Engineer: What surface of the target does this binder cover?

Analyst: A broad stretch of strands and loops on an LVIVD repeat-containing protein from Hymenobacter, where hydrophobic patches lie among charged side chains. Structures and binding outcomes here are all predictions, with no measured affinities behind them.

Engineer: The target sequence is: MLHRYSILLALAGLGLAALSSCSTSSDASPASADNGKGGSLARFTVLNNTLYVVDNQNLRTFSLADPTAPVKGTVVALGFGVETIYPRAPYLFLGTQRGMFIFDASTPNQPQQLAYFQHVMSCDPVVVDERYAYVTLRDGRTCGGGPNQLQVVDLTNLRSPRLAQTYPMQHPLGLGVDSTLLFVCDKDQLKVFDTRQSPVLPAPQVFPLTVSDVIPHRGLLLAIGPGGLYQYRYRNGKLSPLSTLRISPTR

The starting binder, a 92-residue minibinder, is: GYTFEDDVFDDPSDQPEKPQVIFGDPGFDLEEFKEKLEKTTDRIEDEEDREILKELNDGFFKKLELMRNLSKIDPLFDKREFREFYGNYLVI

Predicted starting complex, target first:
Amino acid sequence: MLHRYSILLALAGLGLAALSSCSTSSDASPASADNGKGGSLARFTVLNNTLYVVDNQNLRTFSLADPTAPVKGTVVALGFGVETIYPRAPYLFLGTQRGMFIFDASTPNQPQQLAYFQHVMSCDPVVVDERYAYVTLRDGRTCGGGPNQLQVVDLTNLRSPRLAQTYPMQHPLGLGVDSTLLFVCDKDQLKVFDTRQSPVLPAPQVFPLTVSDVIPHRGLLLAIGPGGLYQYRYRNGKLSPLSTLRISPTR
Amino acid sequence: GYTFEDDVFDDPSDQPEKPQVIFGDPGFDLEEFKEKLEKTTDRIEDEEDREILKELNDGFFKKLELMRNLSKIDPLFDKREFREFYGNYLVI
Repeated sequence: MLHRYSILLALAGLGLAALSSCSTSSDASPASADNGKGGSLARFTVLNNTLYVVDNQNLRTFSLADPTAPVKGTVVALGFGVETIYPRAPYLFLGTQRGMFIFDASTPNQPQQLAYFQHVMSCDPVVVDERYAYVTLRDGRTCGGGPNQLQVVDLTNLRSPRLAQTYPMQHPLGLGVDSTLLFVCDKDQLKVFDTRQSPVLPAPQVFPLTVSDVIPHRGLLLAIGPGGLYQYRYRNGKLSPLSTLRISPTR
Repeated sequence: GYTFEDDVFDDPSDQPEKPQVIFGDPGFDLEEFKEKLEKTTDRIEDEEDREILKELNDGFFKKLELMRNLSKIDPLFDKREFREFYGNYLVI
């Protein structure tokens, strides 16, 4: 008799087991697992040929039977402060100023709320791995005066998400998760956490880097900052710059 | 409008605070942006790194194209205040 999660925790701790969940077990669309990744600050995402957009008050759906002409579908009223959306097929995780919604989008045009996890008023992007949500909370003029922190939320029961750990931050913005790594854009630092022992996170590596959001994928990073887009490699504990695309207004 | 400079290495840590780039701005030339990012990605020597980044970039562009298509057919997403609110798809 296998312990329910002891083997899964060990396999998740090895990192290579996470690749099997992305490539085979979910049978998820390759686009949802390997393509179509957006940053944690994104206000839209795609699952099952459906575009999902958050507009501060609503979750809006659009059919992509023809991607050049999206067709408006269901609109779910959520209140106010809905700022970000993150997919983990078939689920959607919506960051709000007061918490996180979890939706089941197995029926793409009829997403159904599974849960709402509350936190203090904040600006709170969300990324999700197989078992945990990682939520950064930051203060600010439109975000309230709450603490700057990283929350680790246990998703073992998606209908009853549970705060498992909290870590102090300076002023966190976007974050990204891939395999056993969590990247957090924290003020003038990029922090890299090992997630193999989540919800317990060892002290992160810290790199002096000012970016707003990061999209990690298989050891490569697309980072977004005030001056443009940056491509990095993260491998064996080393962050290596690969390219810069500066973006400037013409006027 | 926007300019894209692909051979300039800027340390993001040294960048002054700048106005936010709005990817949904009508003046943002998505096709030129795509071409420039592909060009800088093509210069990366490691073949595996280059191919993985191309997958990541392609997914990113497909999302931007979808939002541009949406803005052409739904007036809600073409309004100035919504472009500033929703057009910042990756950056606050």

The first round is L53M+L90N. Binder Leu53, in the second helix, touches target Leu220 and Gln231, and loop residue Leu90 touches target Ile224. Do the edits weaken the hold?

Analyst: No, the predicted hold is about the same, so we keep the starting design. Met53, similarly sized and hydrophobic, retains both contacts, while Asn90 only grazes target Arg43.

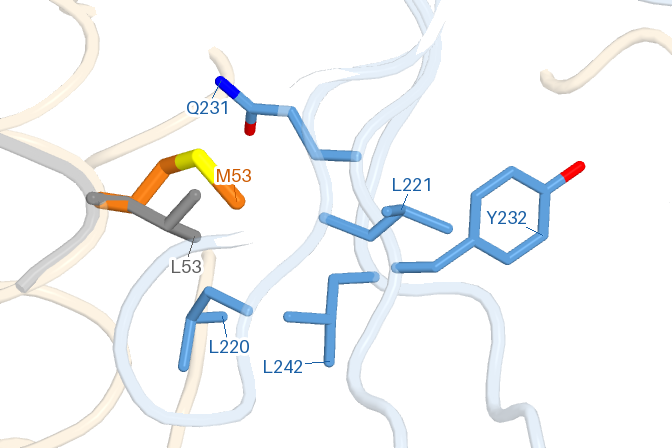
L53M near target Leu220 and Gln231, with the old side chain gray, the new one orange and target residues blue. Each close-up shows one of several predicted models, with close polar atoms joined by dashes; only those that persist from model to model count as bonds in the text.

Engineer: Next is K36E+L37I+Y89L. Binder Lys36 and Leu37, in the first helix, rest on target Leu245, and loop residue Tyr89 brushes target Ala42. Do we lose affinity?

Analyst: No, predicted affinity is kept, without a gain to carry forward. Glu36 and Ile37 still meet target Leu245, Ile37 adds Leu229, and Leu89 reaches Ile224, Gly228 and Leu229. Isoleucine probably preserves the hydrophobic fit.

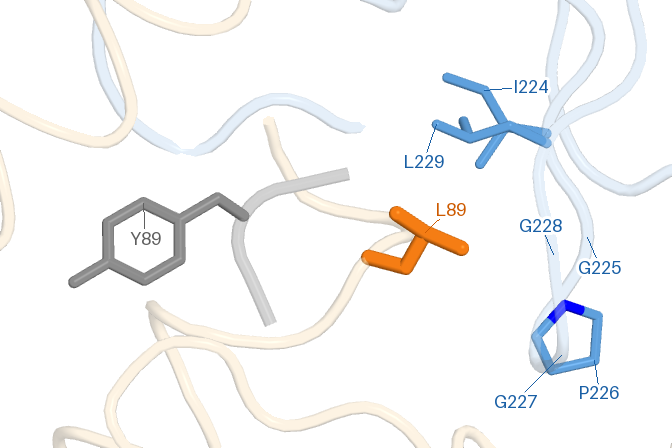
Y89L near target Ile224, Gly228 and Leu229, with the old binder laid onto the new pose.

Engineer: Should I prioritize E5M+L37A+F85Y? Binder Glu5, in a strand, pairs backbones and forms a salt bridge with target Arg246. Leu37 touches target Leu245, and Phe85, in the third helix, meets Arg43, Asp55 and Asn56.

Analyst: No, predicted binding falls, and the binder shifts. Met5 keeps the backbone pairing but has no charge for the salt bridge, Ala37 hardly reaches target Leu245, and Tyr85 retains only Arg43. Any of these losses could matter.

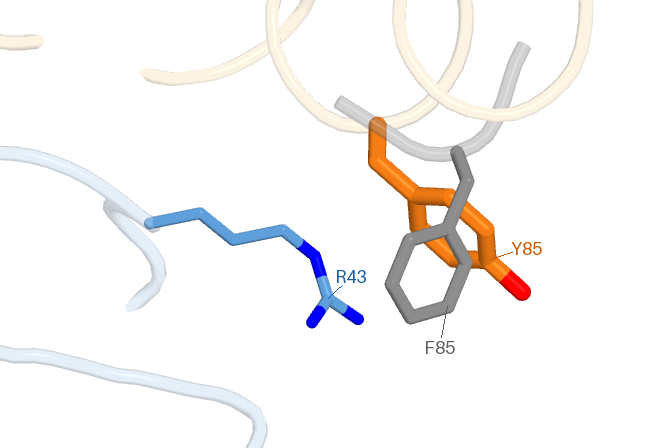
F85Y beside target Arg43, with the old binder laid onto the new pose.

Engineer: Does D14K+V21P+L56Q loosen the grip? In the binder's loop, Asp14 has no lasting contact and Val21 touches target Ile247. Leu56, in the second helix, lies against target Ile215, His217 and Leu222.

Analyst: No, the modelled grip becomes firmer, making this the best design so far. Lys14 stays free, Pro21 adds target Gly228, and Gln56 keeps only His217. Nearby, binder Pro19 and Gln20 gain hydrogen bonds to target Gly227 and Ser212. Proline may steady that loop, but the three edits share the credit.

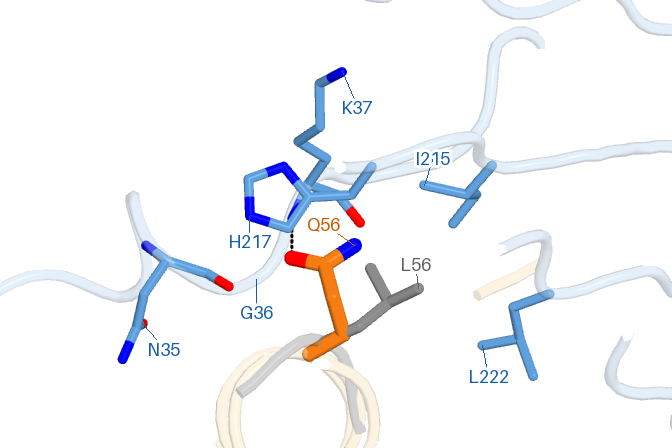
L56Q near target Ile215, His217 and Leu222.

Engineer: Building on that, does K36R+E55I cost affinity? Binder Lys36 touches target Leu245, and Glu55, in the second helix, now just skims Arg218.

Analyst: No, computed affinity holds about level, and neither edit is kept. Arg36 still touches target Leu245, while Ile55 has no stable partner. Lysine, glutamate and arginine all make that contact at 36, so charge seems unimportant there.

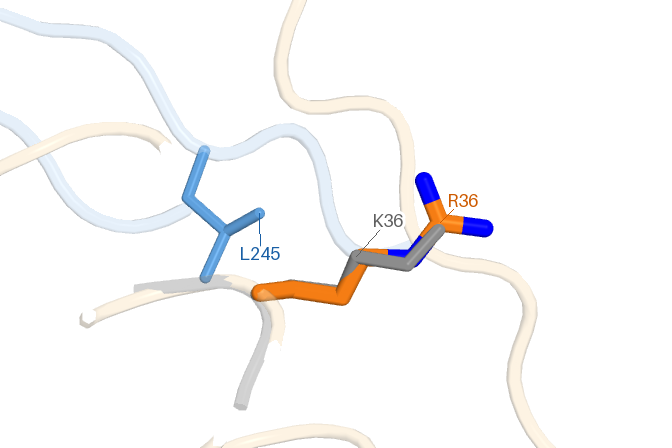
K36R beside target Leu245.

Engineer: Is F33Y+L37E worth prioritizing? Both sit in the binder's first helix, where Phe33 covers target Leu229, Leu245 and Ile247, and Leu37 covers the two leucines.

Analyst: No, predicted binding falls sharply, and the binder docks differently. Tyr33 meets target Leu245 and Arg246, and Glu37 only Leu245. Burying a hydroxyl and a charge against this hydrophobic patch is probably costly.

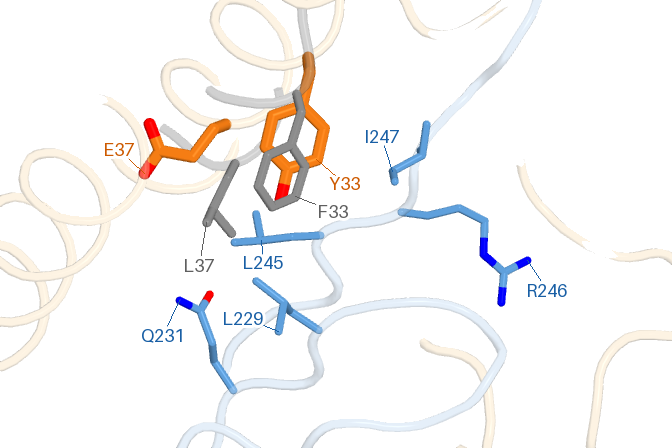
F33Y+L37E near target Leu229, Leu245, Arg246 and Ile247.

Engineer: Does Q56L+M67A reduce the hold? In the binder's second helix, Gln56 touches target His217, and Met67 touches Phe44 and Leu51.

Analyst: Yes, the predicted hold is reduced. Leu56 regains target Ile215 and Leu222, but Ala67 scarcely reaches Phe44. Losing methionine's long hydrophobic side chain may be responsible, though undoing the earlier edit at 56 could also contribute.

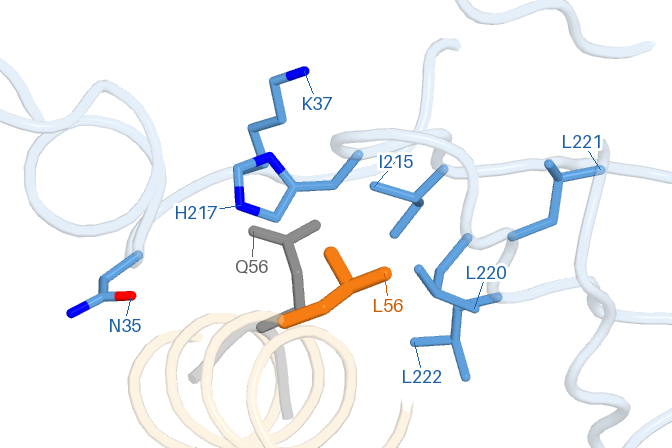
Q56L near target Ile215, His217 and Leu222.

Engineer: If we make L37P+I92M, do we lose affinity? Binder Leu37 sits on target Leu229 and Leu245, while the terminal Ile92 has no regular contact.

Analyst: Yes, expected affinity drops steeply, and the pose shifts. Pro37 keeps only target Leu245, and Met92 remains unengaged. Proline lacks the backbone hydrogen a helix needs, so distortion of the first helix is a likely cause.

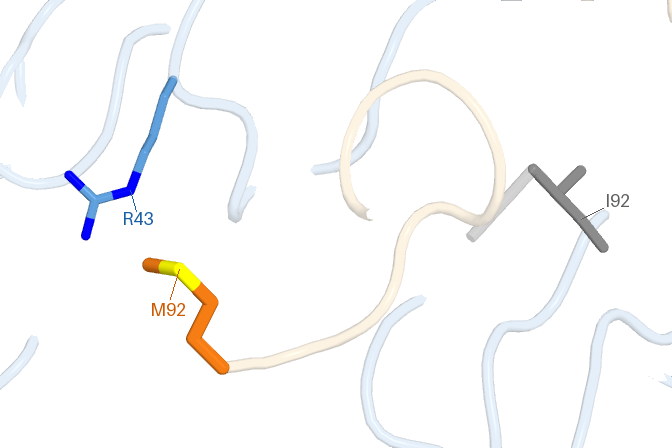
I92M with target Arg43, the old binder laid onto the new pose.

Engineer: Should L53M+E55F+Y89L be a priority? Binder Leu53 touches target Leu220 and Gln231, Glu55 skims Arg218, and Tyr89 shares a backbone hydrogen bond with Ala42.

Analyst: There is no particular reason, since predicted binding is about unchanged. Met53 keeps its contacts, Phe55 finds target Ala33, and Leu89 loses the hydrogen bond and only brushes Ile224 and Ile247. Gains and losses may cancel, and nothing carries forward.

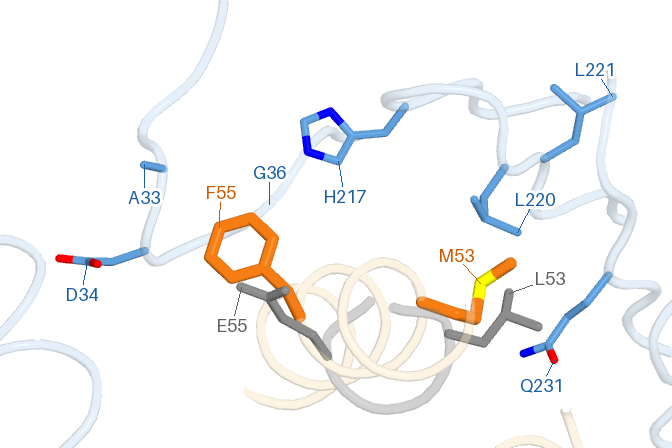
L53M+E55F near target Ala33, Leu220 and Gln231.

Engineer: Does L53M+L76P weaken the hold? Binder Leu53 has those same partners, and loop residue Leu76 leans on target Arg60.

Analyst: No, the modelled hold is essentially unaffected, so the best design so far stands. Met53 again substitutes for leucine. Pro76 touches target Phe62, and its backbone hydrogen-bonds to Arg60. This loop apparently accommodates proline.

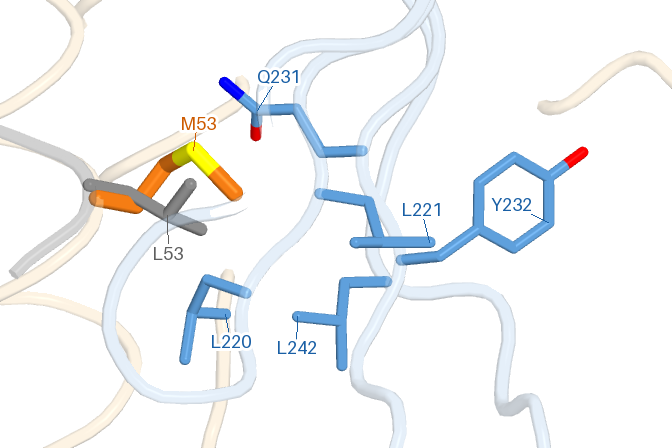
L53M near target Leu220 and Gln231.

Engineer: Do we lose affinity with F33T+L53F? Binder Phe33 spans target Leu229, Leu245 and Ile247, and Leu53 meets Leu220 and Gln231.

Analyst: Yes, predicted affinity falls. Thr33 makes only glancing contact with its three partners, while Phe53 adds target Leu221 and Leu242. Threonine is probably too small to cover the patch, though the added bulk at 53 could also hurt.

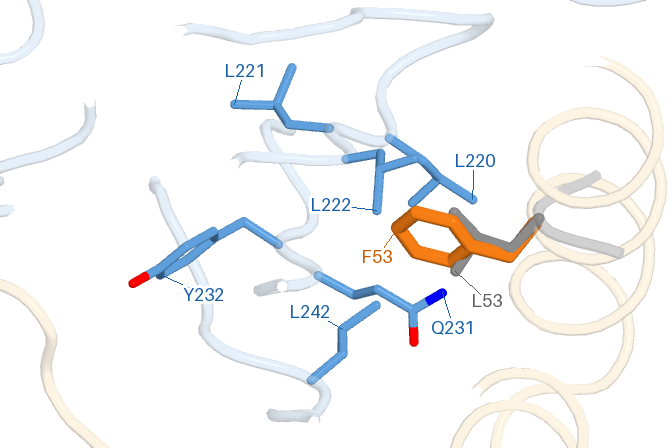
L53F near target Leu220, Leu221, Gln231 and Leu242.

Engineer: Should I prioritize F4K+E5A? In the binder's strand, Phe4 rests on target Ile247, and Glu5 holds Arg246 by backbone pairing and a salt bridge.

Analyst: No, computed binding falls, and the binder shifts. Lys4 barely meets target Arg246, Ala5 grazes Thr244, and binder Gly1 loses its hydrogen bonds to target Thr250. Removing both the hydrophobic contact and the charge pair probably loosens the strand.

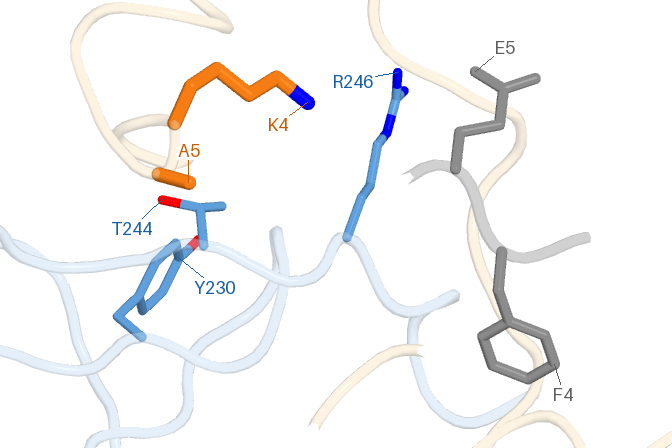
F4K+E5A near target Thr244 and Arg246, with the old binder laid onto the new pose.

Engineer: Does N88V+L90N reduce the hold? In the binder's tail, Asn88 has no persistent contact, and Leu90 now only brushes target Leu41.

Analyst: No, the predicted hold becomes firmer, and this is now the best design so far. Val88 stays free, but Asn90 hydrogen-bonds to target Leu41's backbone and to Arg43, with which it also pairs backbones. Its amide seems suited to these polar groups. Yet Asn90 lacked these bonds in the first round, so it may depend on Val88 or the edits kept earlier.

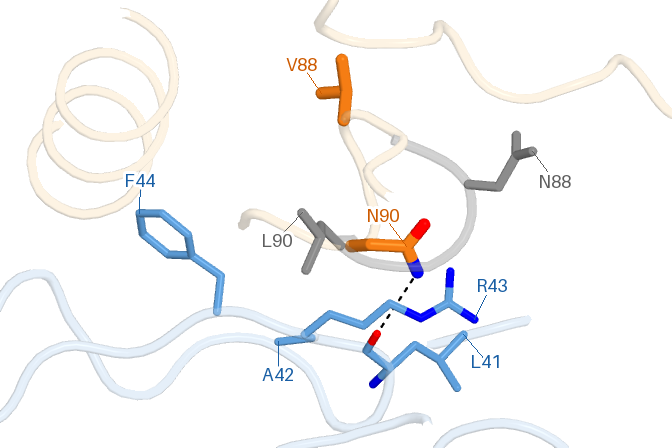
N88V+L90N near target Leu41 and Arg43.

Engineer: From there, does I52Q+L53H+F85W cost affinity? In the binder's second helix, Ile52 touches target Arg218 and Leu220, and Leu53 touches Leu220 and Gln231. Phe85 meets target Arg43, Asp55 and Asn56.

Analyst: Yes, expected affinity falls. Gln52 loses target Arg218, His53 keeps both partners, and Trp85 loses Asn56 and a backbone hydrogen bond to Arg43. Polar side chains may suit target Leu220 poorly, and tryptophan may crowd its site.

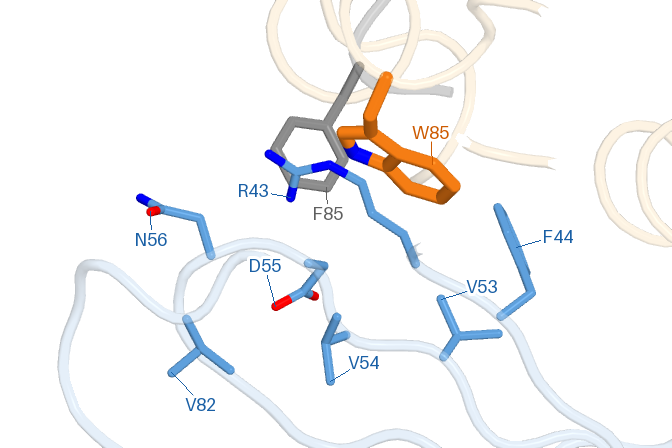
F85W near target Arg43, Asp55 and Asn56.

Engineer: Should I prioritize Y2R+K63L+M67H? The binder's strand residue Tyr2 touches target Pro249. In its second helix, Lys63 hydrogen-bonds to target Gly36's backbone, and both Lys63 and Met67 touch Phe44.

Analyst: No, predicted binding falls a long way, and the binder adopts a different pose. Arg2 and His67 have no lasting contacts, and Leu63 keeps target Phe44 but loses the hydrogen bond. Weakening separate anchors together probably explains it.

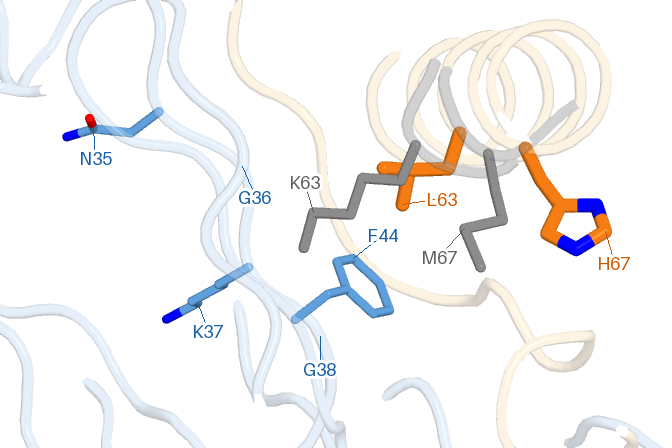
K63L+M67H near target Gly36 and Phe44.

Engineer: Which design is best overall?

Analyst: The one carrying D14K+V21P+L56Q+N88V+L90N, predicted to bind far better than the start, with a confidently modelled interface.

Its sequence is: GYTFEDDVFDDPSKQPEKPQPIFGDPGFDLEEFKEKLEKTTDRIEDEEDREILKEQNDGFFKKLELMRNLSKIDPLFDKREFREFYGVYNVI

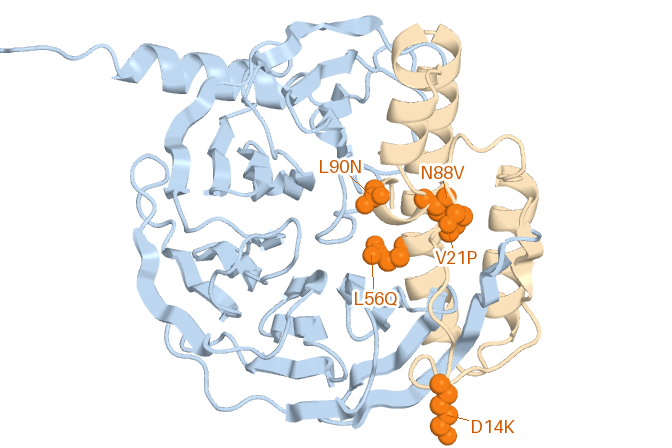
The final complex, with the target pale blue, the binder pale orange and side chains that differ from the start as orange spheres.

Engineer: So what does this target want from a binder?

Analyst: Edits came in groups, so individual preferences are inferences. The predictions favor large hydrophobic side chains at binder 33 and 37 over target Leu229, Leu245 and Ile247, and a binder strand with Phe4 on target Ile247 and Glu5 bridging to Arg246. Along the second helix, they favor leucine or methionine at 53 by target Leu220, with Lys63 and Met67 by target Gly36 and Phe44. Around target Arg43, they favor binder Phe85 and Asn90, the latter alongside Val88. Binder Pro21 and Gln56 are favored together with Lys14, while 36, 55 and 89 appear tolerant. The predictions argue against small or polar side chains on the hydrophobic patches, proline in the first helix, and losing the salt bridge to target Arg246.